Student: How does a nanobody grip a patch that mixes exposed backbone, greasy side chains and both kinds of charge? The target is the ribonuclease P protein component from an unclassified Ferrovum: MANEKSFVGCDFNAVLARRCGKRGKLFRLFALPNGLDYGRFGQTVAKKICPKAVSRNYMKRVTRQLFRKHASDLMGLDVVLMHQTPFTSFTYNDVALEFEYLVKAIQSCRDLSSI

The starting nanobody is: DVQLVESGGGLVQAGGSLRLSCAASGFTFSNYLMYWGRQAPGKGREWVSGINSSGSSTAYASSVKGRFTISRDNAKNTLYLQMNNLKPEDTALYYCVKSDREGGRSTGTGAAIFYWGQGTQVTVSS

Tutor: It needs hydrogen bonds and nonpolar packing side by side. Here, its CDR2 meets the target's Asp37, CDR3 follows the target's Leu32 to Arg40, and framework residues reach the helix around the target's Leu112. Numbering is sequential along each chain. All structures and binding effects here are computed estimates, untested by experiment.

Student: Is the Y35V, E102T, F114D variant predicted to bind more strongly than the start?

Tutor: No, far more weakly, with no reliable pose. The binder's Tyr35 and Phe114 originally pack against the target's Leu112, and Phe114 also covers its Pro33. Aspartate probably suits that greasy spot poorly, though the three mutations cannot be separated.

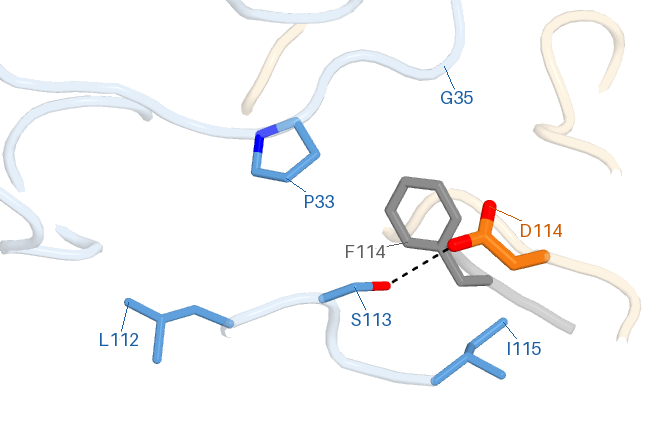
F114D near the target's Pro33 and Leu112, with the old side chain gray, the new one orange and target residues blue. Throughout, dashed lines are the polar contacts of just the one model drawn; the discussion ignores those that don't recur across predictions.

Student: If the current lead, still the start, acquires I51L and S53F, which way does predicted binding move?

Tutor: Sharply downward, and no convincing pose emerges. In CDR2, Ile51 only grazes the target, but Ser53 hydrogen-bonds to the target's Asp37 through both backbone and side chain. Phenylalanine removes the hydroxyl and adds bulk, a plausible cause.

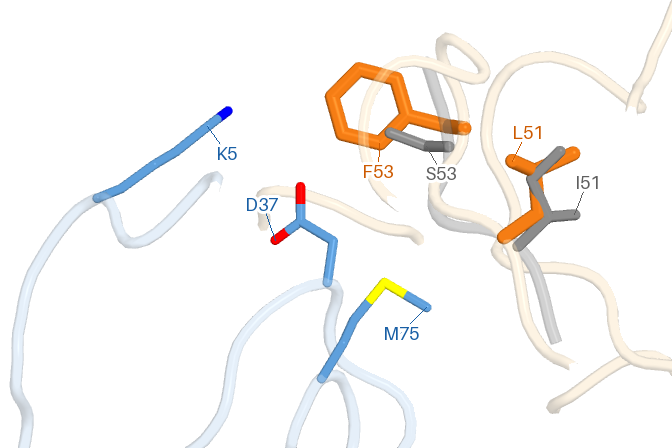
S53F and I51L with the target's Asp37 and Met75.

Student: Do L33N and G110V compromise recognition of the target?

Tutor: Yes, severely in the prediction, leaving the pose uncertain. Leu33 in CDR1 rests on the target's Met75, a poor partner for polar asparagine. Valine might also crowd CDR3 where Gly110 skims the target's Asp11, Ala14 and Leu32.

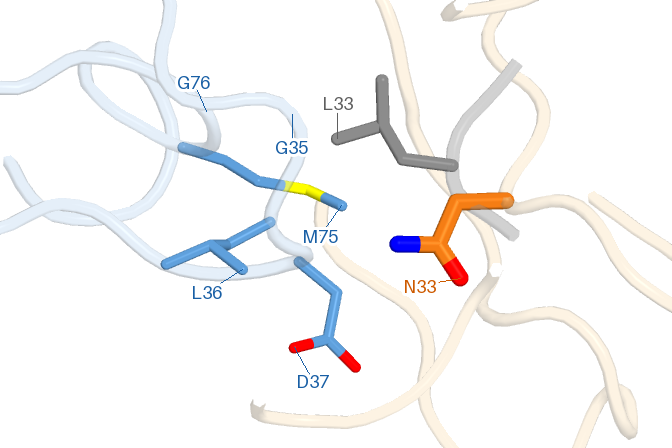
L33N near the target's Leu36, Asp37 and Met75.

Student: Where does the N52I, G108A variant land relative to the current lead?

Tutor: Above it in predicted binding, so both mutations carry forward. The binder's Asn52 packs against the target's Asp37; isoleucine keeps that contact and reaches Met75, a natural nonpolar partner. Ala108 in CDR3 retains glycine's backbone hydrogen bond to the target's Arg40. The added packing may help, but neither mutation appears alone.

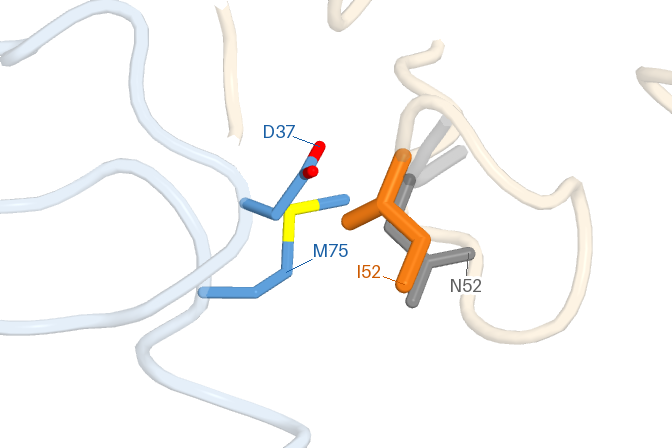
N52I beside the target's Asp37 and Met75.

Student: Will the target be bound less tightly after A108D and F114Y?

Tutor: Yes, less tightly, the model suggests. The binder's Asp108 keeps the backbone bond to the target's Arg40 without gaining a salt bridge. Its Tyr114 hydrogen-bonds to the target's Gly35 backbone and packs on Leu112 and Ile115, but leaves Pro33. The binder's Val97 also loses the target's Leu112, so the new bond may not repay the lost packing.

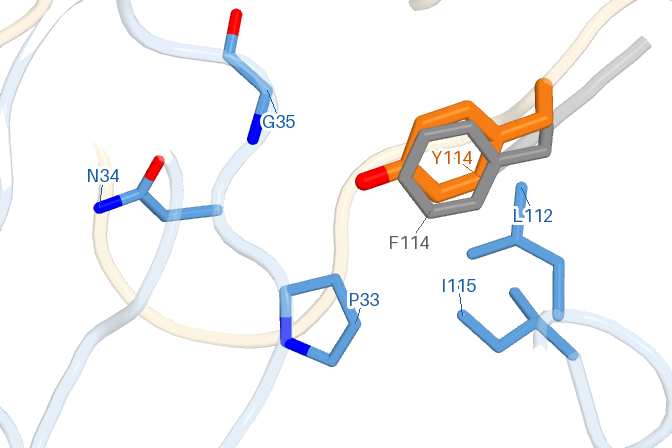
F114Y among the target's Pro33, Gly35, Leu112 and Ile115.

Student: Is the I52V, A108L variant a stronger binder than the current lead?

Tutor: No, it is predicted to be about equivalent, and the lead stays. The binder's Val52 still contacts the target's Asp37 and Met75, and Leu108 still bonds to the target's Arg40 through its backbone. Both contacts apparently tolerate some change in size.

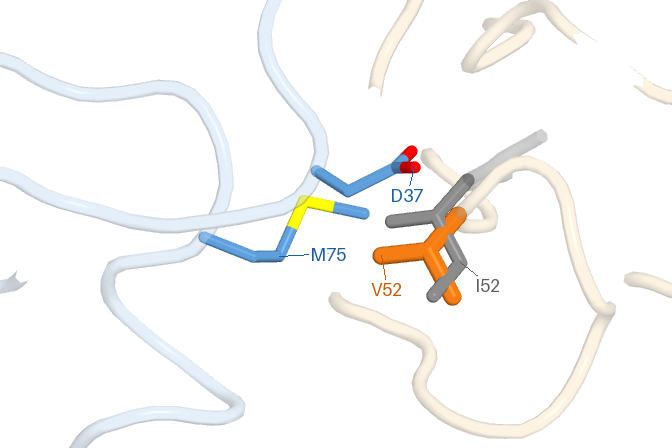
I52V with the target's Asp37 and Met75.

Student: Suppose the lead acquires S57A, G103E and R105L. Which way does binding move?

Tutor: Far downward, most likely, with no dependable pose. The binder's Ser57 is peripheral, but in CDR3, Gly103 and Arg105 use their backbones to bond with the target's Asp37 and Tyr38. Glutamate could crowd that close approach and repel the aspartate.

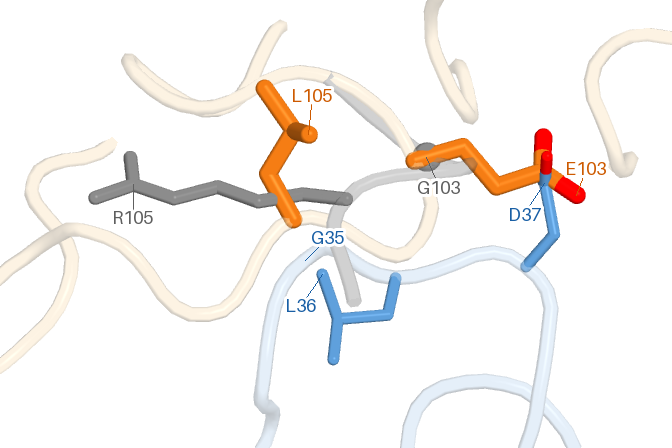
G103E and R105L, laid onto the lead's pose, near the target's Gly35, Leu36 and Asp37.

Student: Do I52M, G103R and T109H compromise recognition?

Tutor: Yes, predicted recognition suffers badly. The binder's Met52 preserves the packing, while His109 loses threonine's faint contact with the target's Asp11. Arg103 gives up the backbone bond to the target's Asp37, despite its opposite charge. Both charges at 103 now appear in weaker variants, hinting that glycine's size or flexibility matters.

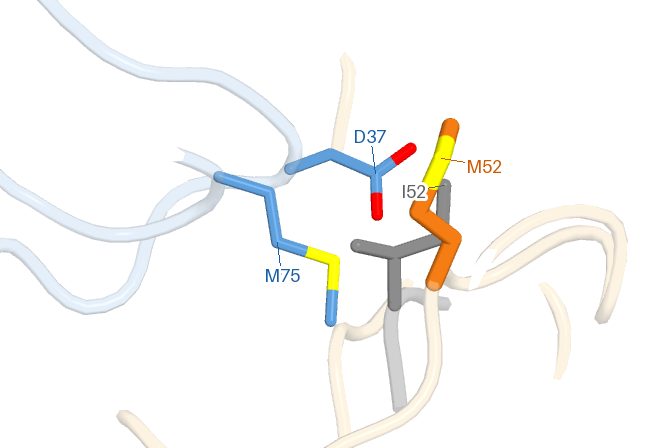
I52M next to the target's Asp37 and Met75.

Student: Where does the G50T, E102P variant land?

Tutor: On par in predicted binding, so the lead is unchanged. Thr50 in CDR2 packs against the target's Met75, which glycine only brushes, while the binder's Tyr35 loses a hydrogen bond to the target's Arg110. These may offset each other. Pro102 in CDR3, like glutamate, hardly meets the target.

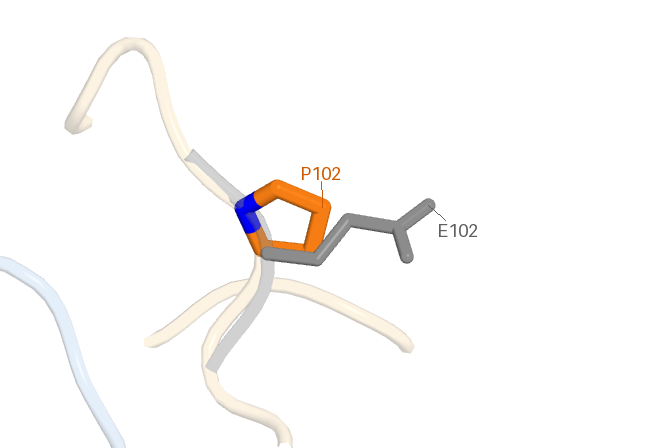
E102P, with no target residue close enough to be drawn.

Student: Will the target be held less tightly after G50W and F114I?

Tutor: Yes, much less tightly in the model, and the pose shifts. The binder's Trp50 reaches the target's Met75 and Arg110, but its Ile114 trades the target's Pro33 and Leu112 for Ile115. Arg101 in CDR3 loses the target's Asn34 to Leu36. Tryptophan's bulk, the missing phenyl ring or both could be responsible.

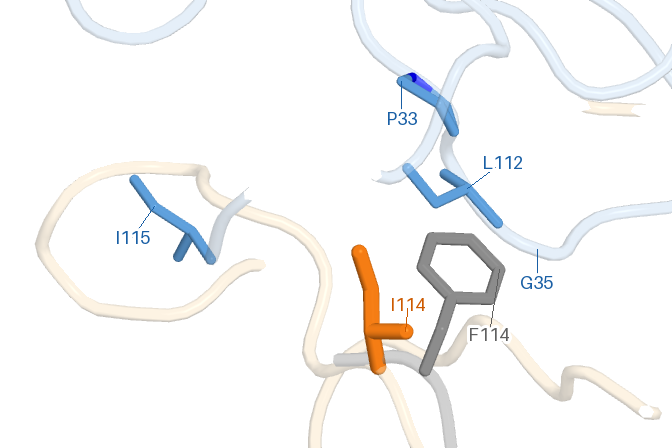
F114I near the target's Pro33, Leu112 and Ile115.

Student: Is the V97Y, G104K variant a stronger binder?

Tutor: Yes, it is predicted to be stronger and becomes the current lead. In CDR3, Tyr97 takes over valine's packing on the target's Leu112, although the binder's Tyr35 loses its contacts with that helix. Lys104 forms a salt bridge with the target's Asp37, which glycine merely grazes. That charge pairing is an appealing explanation, but the aromatic ring may contribute too.

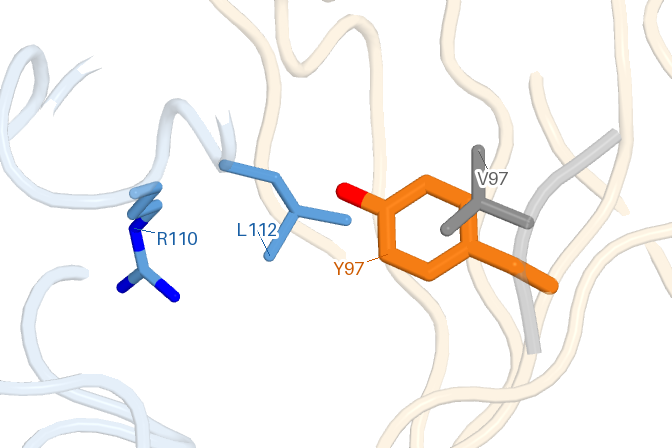
V97Y beside the target's Arg110 and Leu112.

Student: If this lead acquires Y35E, G50L and T107S, which way does binding move?

Tutor: Upward, most likely, and all three are kept. The binder's Tyr35 is by now marginal, and Glu35 makes no steady contact. Its Leu50 brushes the target's Met75 and Arg110, and Ser107 skims the target's Tyr38 and Arg40. The binder's Ser57 gains packing on Met75, but these modest changes do not clearly explain the gain.

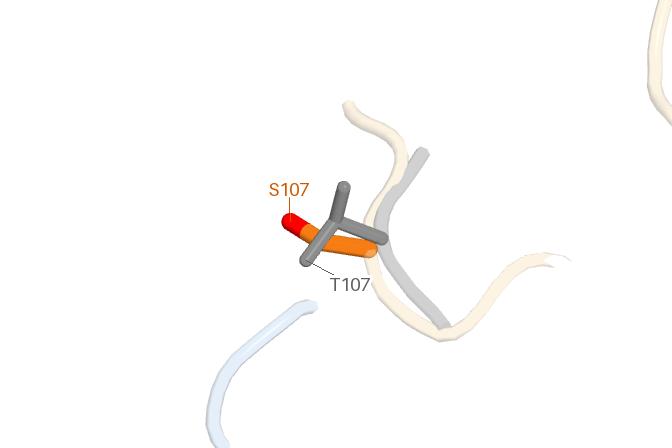
T107S, with no target residue within drawing range.

Student: Do S53A, Y97K and F114L compromise recognition?

Tutor: Yes, the predicted loss is large. The binder's Ala53 keeps only its backbone bond to the target's Asp37, and Lys104's salt bridge disappears. Lys97 swaps packing on the target's Leu112 for a bond to the Arg110 backbone, while the binder's Leu114 leaves the target's Pro33 and scarcely reaches Leu112. Both the polar and greasy anchors seem to loosen.

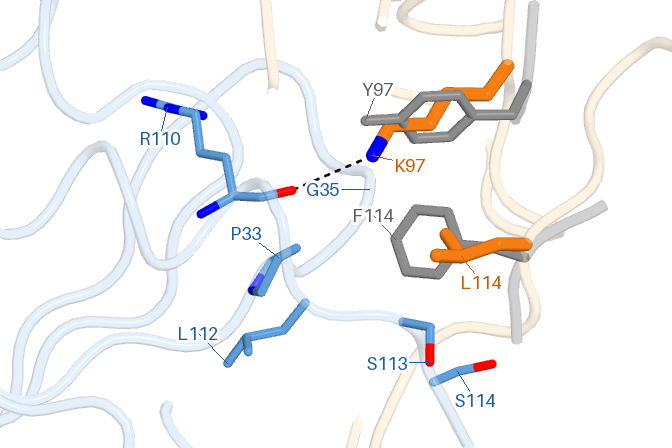
F114L and Y97K near the target's Pro33, Arg110 and Leu112.

Student: Where does the S106V, T109Y variant land?

Tutor: Far below the lead in predicted binding, with a shifted pose. Both CDR3 positions start with only faint contacts. Val106 now packs on the target's Arg40 and Asp78, and Tyr109 on its Arg19, but the binder's Arg101 and Gly103 lose their bonds to the target's Asn34 and Asp37. The larger side chains may push CDR3 out of register.

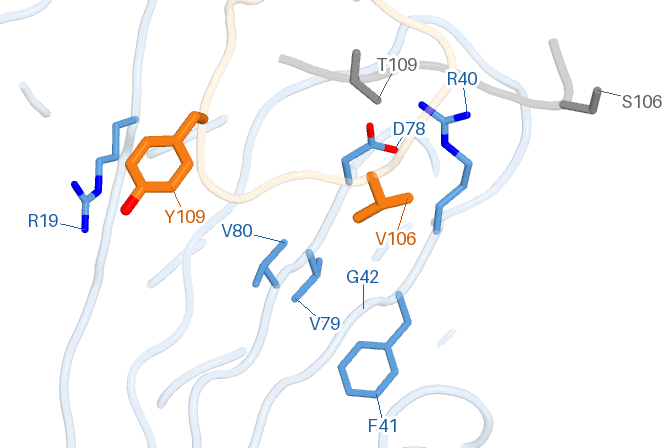
S106V and T109Y near the target's Arg19, Arg40 and Asp78, with the old binder laid onto the new pose.

Student: Will the target be bound less tightly after A108Q and F114A?

Tutor: Yes, the model has it bound far less tightly, in an altered pose. The binder's Gln108 loses the bond to the target's Arg40, and its Ala114 touches the target's Leu112 but not Pro33. Every variant replacing the binder's Phe114 is predicted weaker, suggesting that its ring matters, though each carries other mutations.

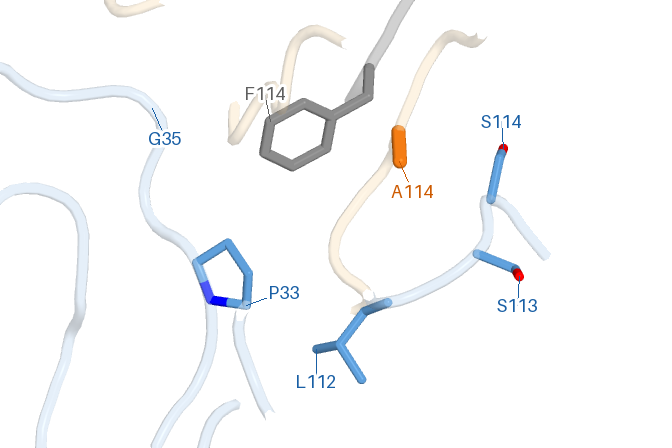
F114A near the target's Pro33 and Leu112.

Student: Which design is best overall?

Tutor: The one combining Y35E, G50L, N52I, V97Y, G104K, T107S and G108A. It has a confidently modeled interface and is predicted to bind far better than the start: DVQLVESGGGLVQAGGSLRLSCAASGFTFSNYLMEWGRQAPGKGREWVSLIISSGSSTAYASSVKGRFTISRDNAKNTLYLQMNNLKPEDTALYYCYKSDREGKRSSATGAAIFYWGQGTQVTVSS

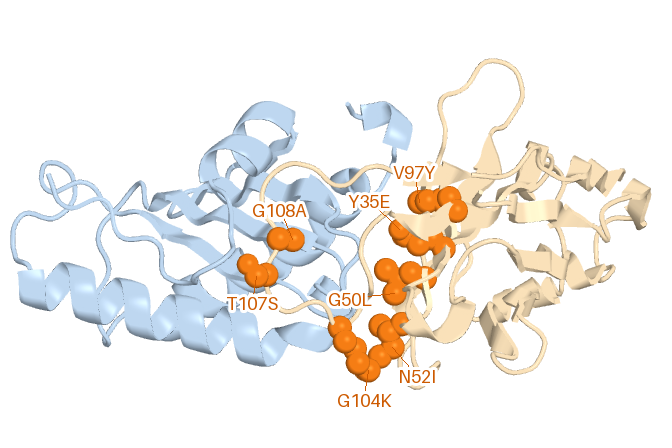
The whole final complex, target pale blue and binder pale orange, with mutated side chains as orange spheres.

Student: So what does this target want from a binder?

Tutor: The predictions favor surrounding the target's Asp37 with a small hydroxyl at binder position 53, glycine at 103 and a positive lysine at 104. Isoleucine or valine at binder position 52 spans the target's Asp37 and Met75. The target's Leu112 suits aromatic packing from the binder's Tyr97 and Phe114, with Phe114 also covering the target's Pro33, while framework Arg45 and Trp47 hold the same helix.

They also favor keeping CDR3 in register, with Arg101, Arg105, Ala108 and Gly110 hydrogen-bonded to the target's Asn34, Tyr38, Arg40 and Asp11. Avoid replacing the binder's Ser53, Gly103 or Phe114, and be wary of tryptophan at 50 or rings at 109. These lessons remain inferences, since every variant changes more than one residue.